# Substitutions at the Interface of a Minibinder for an Abiotrophia Serine Aminopeptidase S33 Domain-Containing Protein

## The surface being covered

The binder covers a patch of its target made of two unlike parts: a helix rich in acidic side chains, and a strand that offers its backbone along with a few aromatic residues. Loops beside them add more acidic groups. The target is a serine aminopeptidase S33 domain-containing protein from Abiotrophia, and the sequence shown may be one domain of it. The binder is a minibinder of 68 residues. Structures and changes in binding alike come from a structure prediction model's view of the interface; nothing here was measured in a laboratory.

Target sequence: MIMPLSKGAYYLEAPGARLGIILCHAYTGSTADVRPQAGLLNRQGYGVLCPLFTGHGTTDIQDILDAGPEIWWRDLEEALAFMKERYDKVLVFGLSMGGVMAMRALCEADSQLVGGGVFNSPVISRDGLQLENRFMSFARYLAEKRGDLPDYLQTEEAVRTAHRQQVADIQAFARGFEDQLASIELPVYIVQSAQDELVDPEAVYDLLEALESAKISFHWCEDNTHVITTNRNRSDFEASLLQFIQVFDD

Starting binder sequence: EGRPQNASVELHRELTEEQLKRLEELIEKTNKGEITVREIRKEARDIGIGHVEMSEKEDTVKFIAEPR

In silico complex, binder last:
């Protein structure tokens, strides 16, 4: 009842609306990952909250490395509490690692959480994730922006090692709730980009099989890449997401 | 790995004659319970239908060809 808006979150209020929506950003991303969908959905009359996961949105890669999936789960729990105080029904979605957090939330017995979904999310990842090159490029980019690239480069192998452990921690977090997926009876939206360069697109079928009891809306997007939420050609994805959400308009 | 017993279709764009024939065959296998959900989803995407809705409670699959 007194949940404040978390630091750095992006919230679009919808006074009088009954449905609130949470959109979770990707690992190493920010609320910018999902702001196009937040604006779209808010214009349709929904309250929309994009939490900023601890350590994200700063200029120092160590801030992400000092956090982890348990902290990010706590961040989402706070976002859920915030939205449940303000809307009768809540939906939760996430991109990539944000979808791992969203799916974890859907495992909870919560009458206000009525459904949700994931976009290109490694909830089940058989062959691992191909994140390291992207992460290390991002870490270097941040160091350049701070003007401390020479100092950063002396720590780069420690950063790589910490990143590898953090990816393992994310995967272990997902494995920790995998056996609960069969108990989800809610409507679940799943989109997978065929051209996903970071997550093996074929792994989505393992997730679909694990959701034995859910009411699944599955969308295979032939021409899209990993960060589908900001792809130039995202309109088919956005239309399908809105159609799924509109089912809850009663 | 369920085997649905009911299929339905919602077409919002034209499909080729080949796509329609393959979809009809997929629907028939689905209605007979001869094909798993995993196989159904993969075959639908190979036909060019990327949107599949599944209700385990009703053993129902809905194939949706969205507008382009």
């Amino acid at each position: 009842m007194i949940m404040p808006l978390s630091k750095g979150a992006y919230y679009l209020e919808a006074p009088g609306a009954r449905l609130g929506i949470i959109l979770c950003h990707a690992y190493t991303g920010s609320t910018a990952d999902v702001r196009p969908q937040a604006g779209l959905l808010n214009r349709q009359g929904y309250g929309v909250l994009c939490p900023l996961f601890t350590g994200h949105g700063t200029t120092d890669i160590q801030d992400i490395l000092d956090a982890g999936p348990e902290i990010w789960w706590r961040d989402l729990e706070e976002a859920l509490a915030f939205m449940k105080e303000r809307y009768d029904k809540v939906l939760v979605f996430g991109l990539s690692m944000g979808g791992v957090m969203a799916m974890r939330a859907l495992c909870e017995a919560d009458s206000q959480l009525v459904g949700g979904g994931v976009f290109n999310s490694p909830v089940i990842s058989r062959d691992g994730l191909q994140l390291e090159n992207r992460f290390m490029s991002f870490a270097r980019y941040l160091a350049e922006k701070r003007g401390d690239l020479p100092d950063y480069l002396q720590t780069e192998e420690a950063v790589r090692t910490a990143h590898r452990q953090q990816v393992a921690d994310i995967q272990a977090f997902a494995r920790g709730f995998e056996d609960q997926l069969a108990s989800i009876e809610l409507p679940v939206y799943i989109v997978q980009s065929a051209q996903d360069e970071l997550v093996d697109p074929e792994a989505v079928y393992d997730l679909l099989e694990a959701l034995e009891s859910a009411k699944i809306s599955f969308h295979w997007c032939e021409d899209n890449t990993h960060v589908i939420t900001t792809n130039r050609n995202r309109s088919d994805f956005e239309a399908s997401l809105l159609q799924f959400i509109q089912v809850f308009d009663d | 790995e369920g085997r649905p017993q009911n299929a339905s279709v919602e077409l919002h764009r034209e499909l080729t004659e080949e796509q329609l024939k393959r979809l009809e065959e997929l629907i028939e296998k689905t209605n007979k319970g001869e094909i798993t959900v995993r196989e159904i989803r993969k075959e639908a995407r190979d036909i060019g239908i990327g949107h599949v809705e599944m209700s385990e409670k009703e053993d129902t699959v809905k194939f949706i060809a969205e507008p382009r």

In the starting model, helix 2 of the binder lies against the target's acidic helix. The binder's Arg38 pairs with the target's Asp206 and Glu209, while its Lys42 and Arg45 both pair with the target's Glu202. The binder's strand 2 runs along the target's strand, where the backbones of Gly50, Val52 and Met54 hydrogen-bond with the target's Trp220, Phe218 and Ile216.

## Step 1: E53N + M54Y

What happens when two neighbours in the binder's strand 2 change together, Glu53 to Asn and Met54 to Tyr?

Result: The pair is expected to hurt binding, and the starting design stays the best design so far. Before the change, Glu53 packs against the target's Ser217 and the backbone of Met54 hydrogen-bonds with the target's Ile216. The model gives no reliable placement for either new residue, so the loss can't be assigned to one of them.

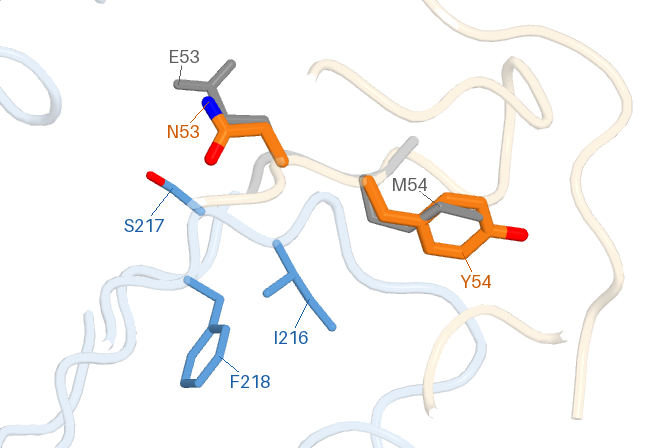
Close-up of E53N + M54Y laid onto the earlier design's pose, with the old side chains in gray, the new ones in orange and the target's Ile216, Ser217 and Phe218 in blue. Each close-up shows one of several predicted models, with close polar atoms joined by dashes; the text counts only contacts that most of the models share.

## Step 2: H12K

Does a positive charge help at position 12, in a binder loop, where His becomes Lys?

Result: This variant ranks lower, and the starting design is kept. His12 has no steady contact with the target, and Lys12 is not placed with confidence. The contacts therefore offer no explanation for the drop.

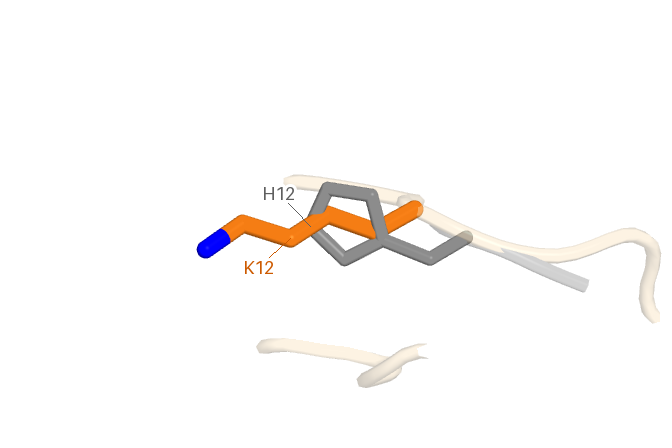
Close-up of H12K, with no target residue close enough to be drawn.

## Step 3: R45Y + E53F

Can aromatic side chains replace two charged ones, with Arg45 in helix 2 becoming Tyr and Glu53 in strand 2 becoming Phe?

Result: Predicted binding is weaker, and the starting design remains the best so far. Arg45 had a salt bridge with the target's Glu202, a hydrogen bond to its Tyr205 and packing on Tyr205 and Trp220; Glu53 packed on the target's Ser217. Neither new side chain has a trustworthy position. Losing the positive charge opposite Glu202 is a likely contributor, though the two substitutions are not separated.

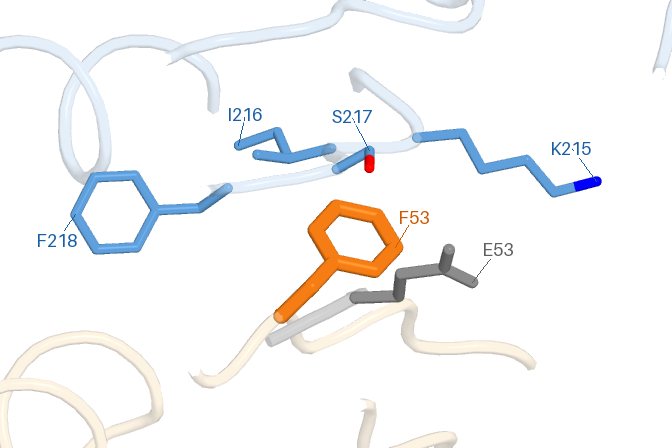
Close-up of E53F laid onto the earlier design's pose, with the target's Lys215, Ile216, Ser217 and Phe218 drawn.

## Step 4: E56V

What if Glu56, in the loop after strand 2, gives up its charge and becomes Val?

Result: The substitution is predicted to be advantageous, and E56V becomes the best design so far. Glu56 made only a slight contact with the target's Glu212. Val56 touches Glu212 just as lightly and adds a light contact with the target's Ala214. The gain probably reflects the removal of one negative charge from beside another.

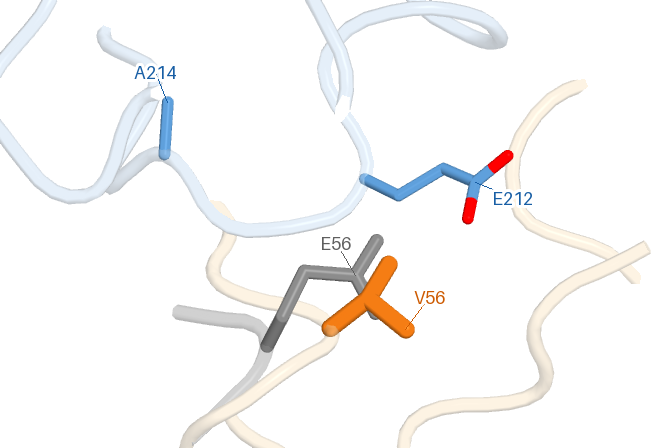
Close-up of E56V, with the target's Glu212 and Ala214 drawn.

## Step 5: K57E

How does the neighbouring loop position respond when Lys57 becomes Glu, reversing its charge?

Result: It is predicted to be strongly damaging, so the design with Val56 is kept. Lys57 forms a salt bridge with the target's Glu185 and packs on its Ser213. The pose of Glu57 is uncertain, but a negative charge would be expected to repel Glu185 where a positive one attracted it.

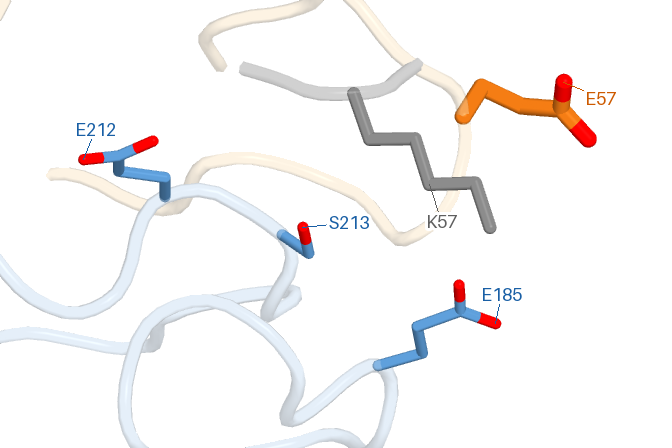
Close-up of K57E laid onto the earlier design's pose, with the target's Glu185, Glu212 and Ser213 drawn.

## Step 6: H12K + G50L

What does the binder gain or lose when H12K returns, now joined by Gly50 to Leu in the loop leading into strand 2?

Result: By the model, this pair is far more likely to bind, and both substitutions are carried forward with Val56. Lys12 comes only faintly near the target's Gln243. At position 50 the backbone hydrogen bond with the target's Trp220 is retained, and the new side chain packs on Trp220 and Glu222. Glycine has no side chain to offer there, so added nonpolar contact with Trp220 is a plausible source of the gain. Leu50 was not tried alone, however, so the credit stays shared.

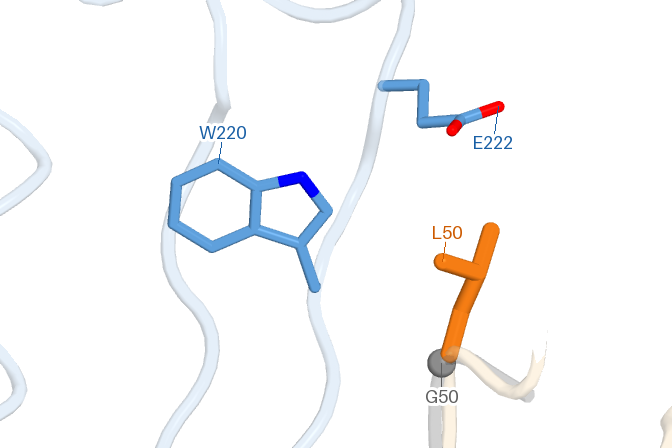
Close-up of G50L, with the target's Trp220 and Glu222 drawn.

## Step 7: E53I

Would a greasy, strand-friendly residue suit position 53, with Glu becoming Ile?

Result: The model ranks this variant far lower, and the best design so far is unchanged. In that design Glu53 hydrogen-bonds to the target's Ser217 as well as packing on it. Ile53 packs on both Lys215 and Ser217 of the target but can't replace the hydrogen bond through its side chain. The lost polar, charged group seems to matter more than the extra packing.

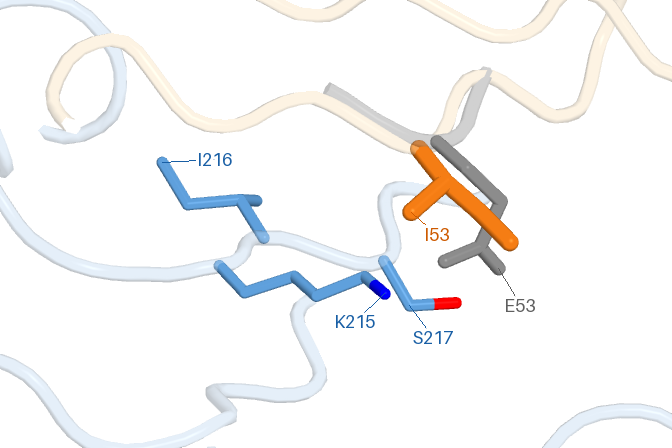
Close-up of E53I, with the target's Lys215, Ile216 and Ser217 drawn.

## Step 8: E53S

If polarity is what counts at position 53, is a small Ser enough in place of Glu?

Result: Apparently not: predicted binding is much weaker, and Glu53 stays. The hydrogen bond and packing between Glu53 and the target's Ser217 have no dependable counterpart in the new model. Ser is polar but shorter and uncharged, which suggests that the negative charge or the reach of Glu is useful here.

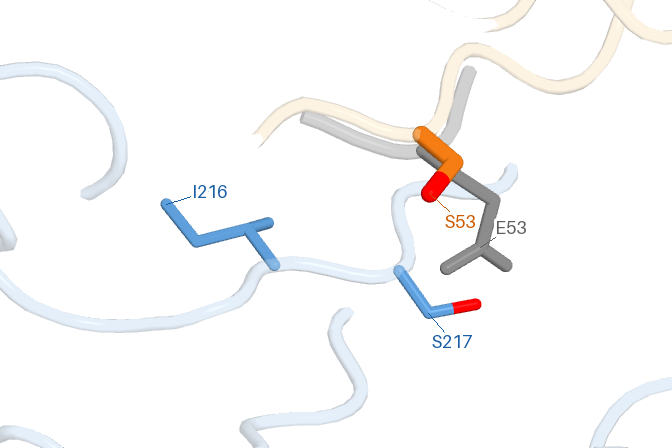
Close-up of E53S laid onto the earlier design's pose, with the target's Ile216 and Ser217 drawn.

## Step 9: R38M + R45Q

Can helix 2 do without two of its positive charges, with Arg38 becoming Met and Arg45 becoming Gln?

Result: The pair is expected to hurt badly, and both arginines are kept. Arg38 loses its salt bridges with the target's Asp206 and Glu209, leaving Met38 to pack on Tyr205. Arg45 loses its salt bridge with the target's Glu202, and Gln45 only grazes Trp220 and Glu222. Uncharged side chains are probably a poor match for this acidic helix, though the share of each substitution is unknown.

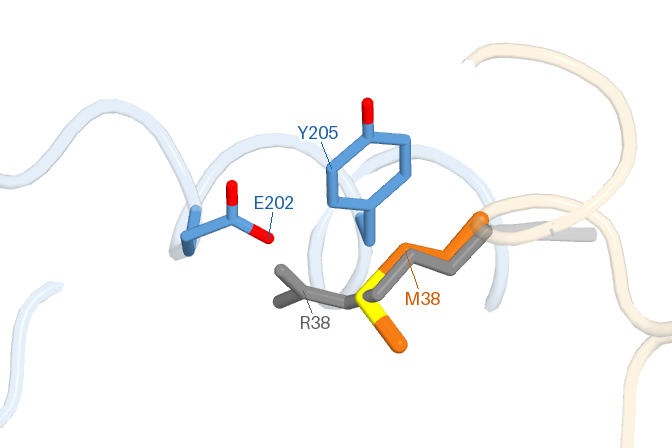
Close-up of R38M, with the old binder laid onto the new pose and the target's Glu202 and Tyr205 drawn.

## Step 10: K57Y

Could an aromatic ring serve at position 57, where Lys becomes Tyr?

Result: This variant is much less likely to bind, by the model, and Lys57 remains. Its salt bridge with the target's Glu185 is the contact at stake, and Tyr57 has no clear pose to set against it. Tyr carries no positive charge to offer Glu185, which may account for the loss.

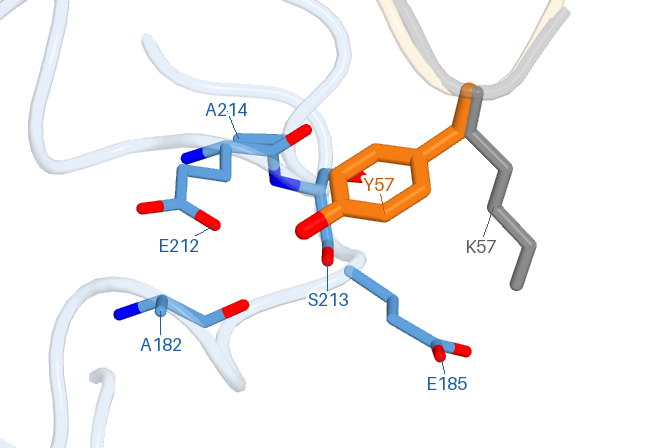
Close-up of K57Y laid onto the earlier design's pose, with the target's Ala182, Glu185, Glu212, Ser213 and Ala214 drawn.

## Step 11: K42R

Is one positive residue as good as another at position 42 of helix 2, when Lys becomes Arg?

Result: The swap is predicted to be highly damaging, and Lys42 is retained. Yet Arg42 keeps both the salt bridge with the target's Glu202 and the packing on its Tyr205. Nearby, the binder's Arg45 no longer packs on Tyr205. That shift is small beside so large a drop, which the contacts leave mostly unexplained.

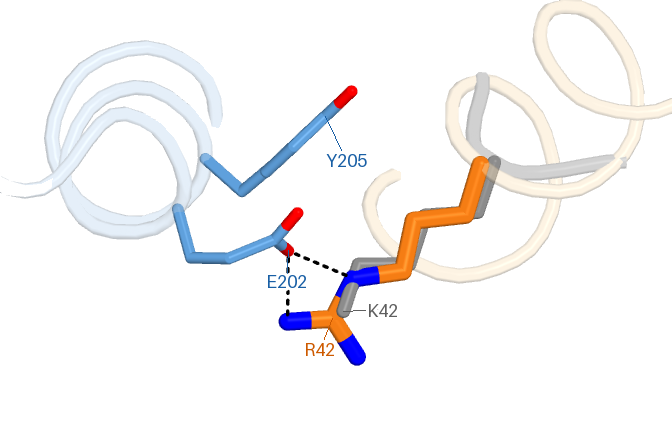
Close-up of K42R, with the target's Glu202 and Tyr205 drawn.

## Step 12: V52L

Does strand 2 accept a slightly larger nonpolar residue, with Val52 becoming Leu?

Result: The variant ranks lower, and Val52 stays. The backbone hydrogen bond with the target's Phe218 survives. Away from the substitution, the binder's Arg38 trades its salt bridges with Asp206 and Glu209 for one with Glu202, and Arg41 stops packing on the target's Leu208. The added bulk may disturb the fit, but this is only a tentative reading.

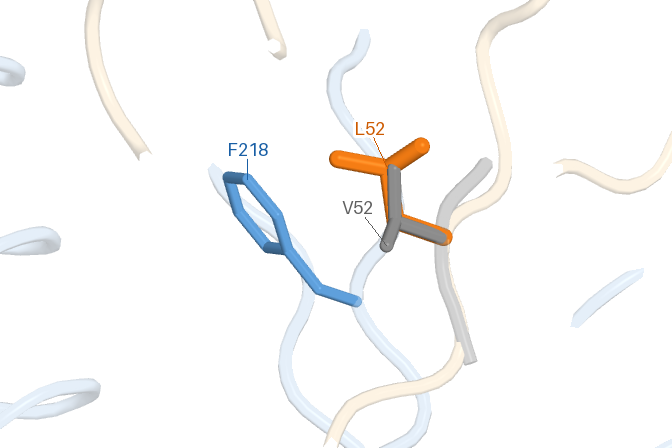
Close-up of V52L, with the target's Phe218 drawn.

## Step 13: L50M + S55T

What follows from two modest changes, Leu50 to Met in the loop and Ser55 to Thr in strand 2?

Result: Together they are expected to hurt binding greatly, and neither is adopted. Leu50 had its backbone hydrogen bond with the target's Trp220 and packing on Trp220 and Glu222, while Ser55 packed on Lys215. Neither replacement is modelled clearly enough to show which contact fails, so no single cause can be named.

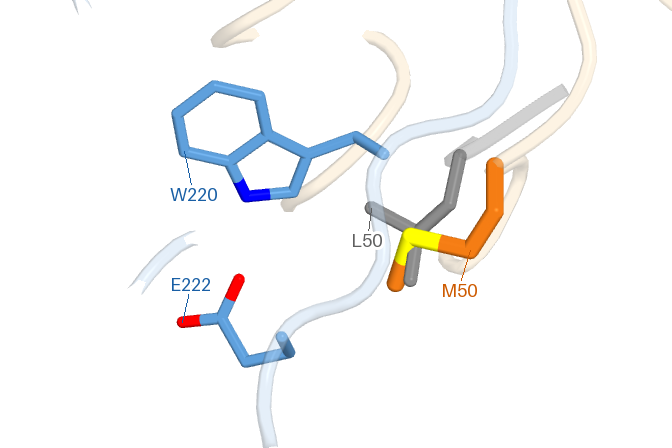
Close-up of L50M, with the target's Trp220 and Glu222 drawn.

## Step 14: L50F

Might an aromatic ring at position 50 pair better with the target's Trp220, as Leu becomes Phe?

Result: Predicted binding is weaker, and Leu50 is kept. Phe50 reproduces every listed contact: the backbone hydrogen bond with Trp220 and the packing on Trp220 and Glu222. The larger ring may fit less comfortably, but the contacts themselves do not show it.

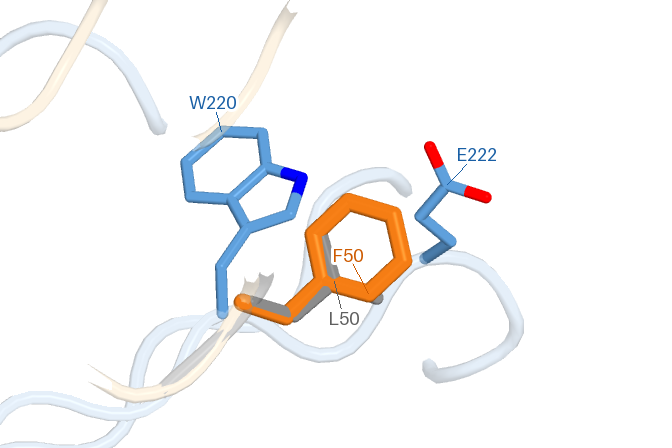
Close-up of L50F, with the target's Trp220 and Glu222 drawn.

## Step 15: R45E

What does reversing the charge at position 45 do, when Arg alone becomes Glu?

Result: It is predicted to be severely damaging, and Arg45 stays in the best design so far. The salt bridge with the target's Glu202 and the contacts with its Tyr205 disappear. Glu45 hydrogen-bonds to Trp220 and packs on it, which evidently does not compensate in the model. Placing a negative charge near an acidic helix is the likely problem.

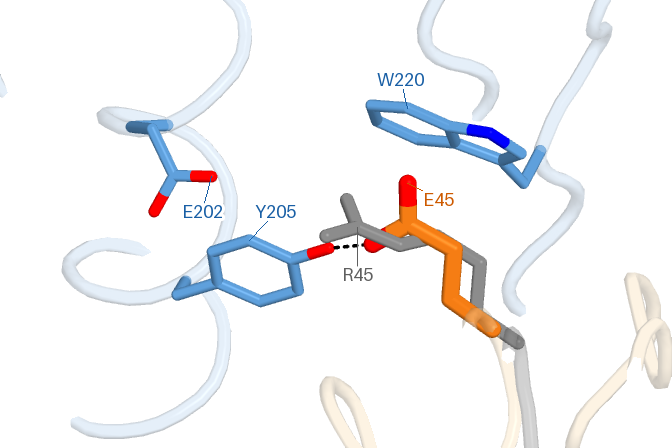
Close-up of R45E, with the target's Glu202, Tyr205 and Trp220 drawn.

## Step 16: R41Y

Must every positive residue of helix 2 stay, or can Arg41 become Tyr?

Result: Here the substitution is expected to help, and R41Y joins the best design so far. Arg41 packed on the target's Tyr205, Leu208 and Phe218 without a salt bridge, and Tyr41 packs on the same three. An aromatic ring probably suits these largely nonpolar neighbours better than a charged side chain does.

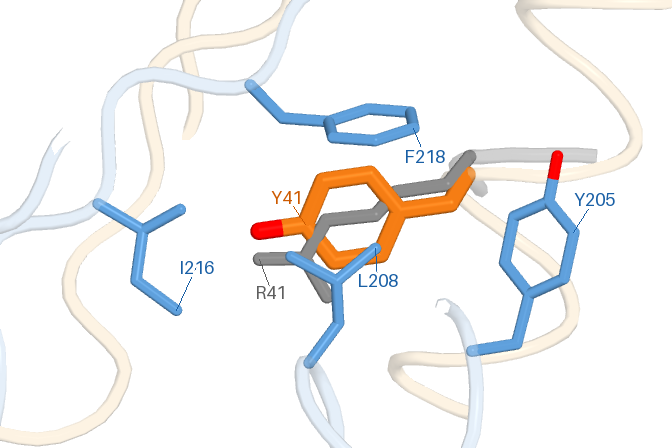
Close-up of R41Y, with the target's Tyr205, Leu208, Ile216 and Phe218 drawn.

## Step 17: K42R again

With Tyr41 now beside it, how does position 42 respond to the same change from Lys to Arg?

Result: The swap is predicted to be tolerated, with binding about the same, so the best design so far keeps Lys42. Arg42 again holds the salt bridge with the target's Glu202 and the packing on Tyr205. Its effect seems to depend on the surrounding design, though the contacts do not say how.

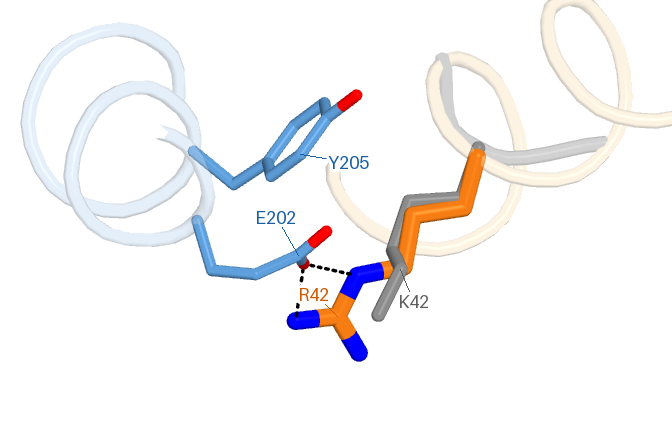
Close-up of K42R in the design carrying Tyr41, with the target's Glu202 and Tyr205 drawn.

## The design that ranks highest

The best design overall combines H12K, R41Y, G50L and E56V, and its predicted binding is far stronger than that of the starting design.

Final binder sequence: EGRPQNASVELKRELTEEQLKRLEELIEKTNKGEITVREIYKEARDIGILHVEMSVKEDTVKFIAEPR

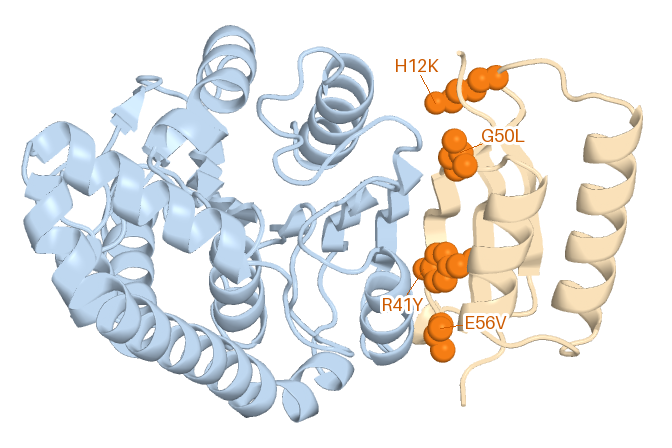
The whole final complex, with the target in pale blue, the binder in pale orange and the side chains that differ from the start as orange spheres.

## What this target wants from a binder

Facing the target's acidic helix, the predictions favor positive side chains at binder positions 38, 42 and 45, where they can pair with Glu202, Asp206 and Glu209. The evidence is firmest for Arg45, since reversing its charge alone is damaging; Arg38 was changed only alongside it. Position 42 accepts Lys, while Arg there depends on the background. Position 41 is different: it meets Tyr205, Leu208 and Phe218, and an aromatic Tyr is favored over Arg.

Along the target's strand, the predictions favor keeping the backbone hydrogen bonds and choosing side chains with care. Leu at position 50 looks well suited to Trp220, although it arrived together with Lys12; Phe ranks lower, and Met failed only in company with another change. Val is preferred to Leu at position 52. Glu53 is best left alone, as Ile and Ser both weaken predicted binding by themselves, and Asn and Phe did so within pairs.

In the loop that follows, Lys57 should stay positive opposite Glu185, while Val56 is preferred to a Glu beside Glu212. The broad advice is to avoid adding negative charge near the target's acidic groups, and to avoid assuming that a preserved contact means preserved binding: several variants keep their contacts and still rank lower.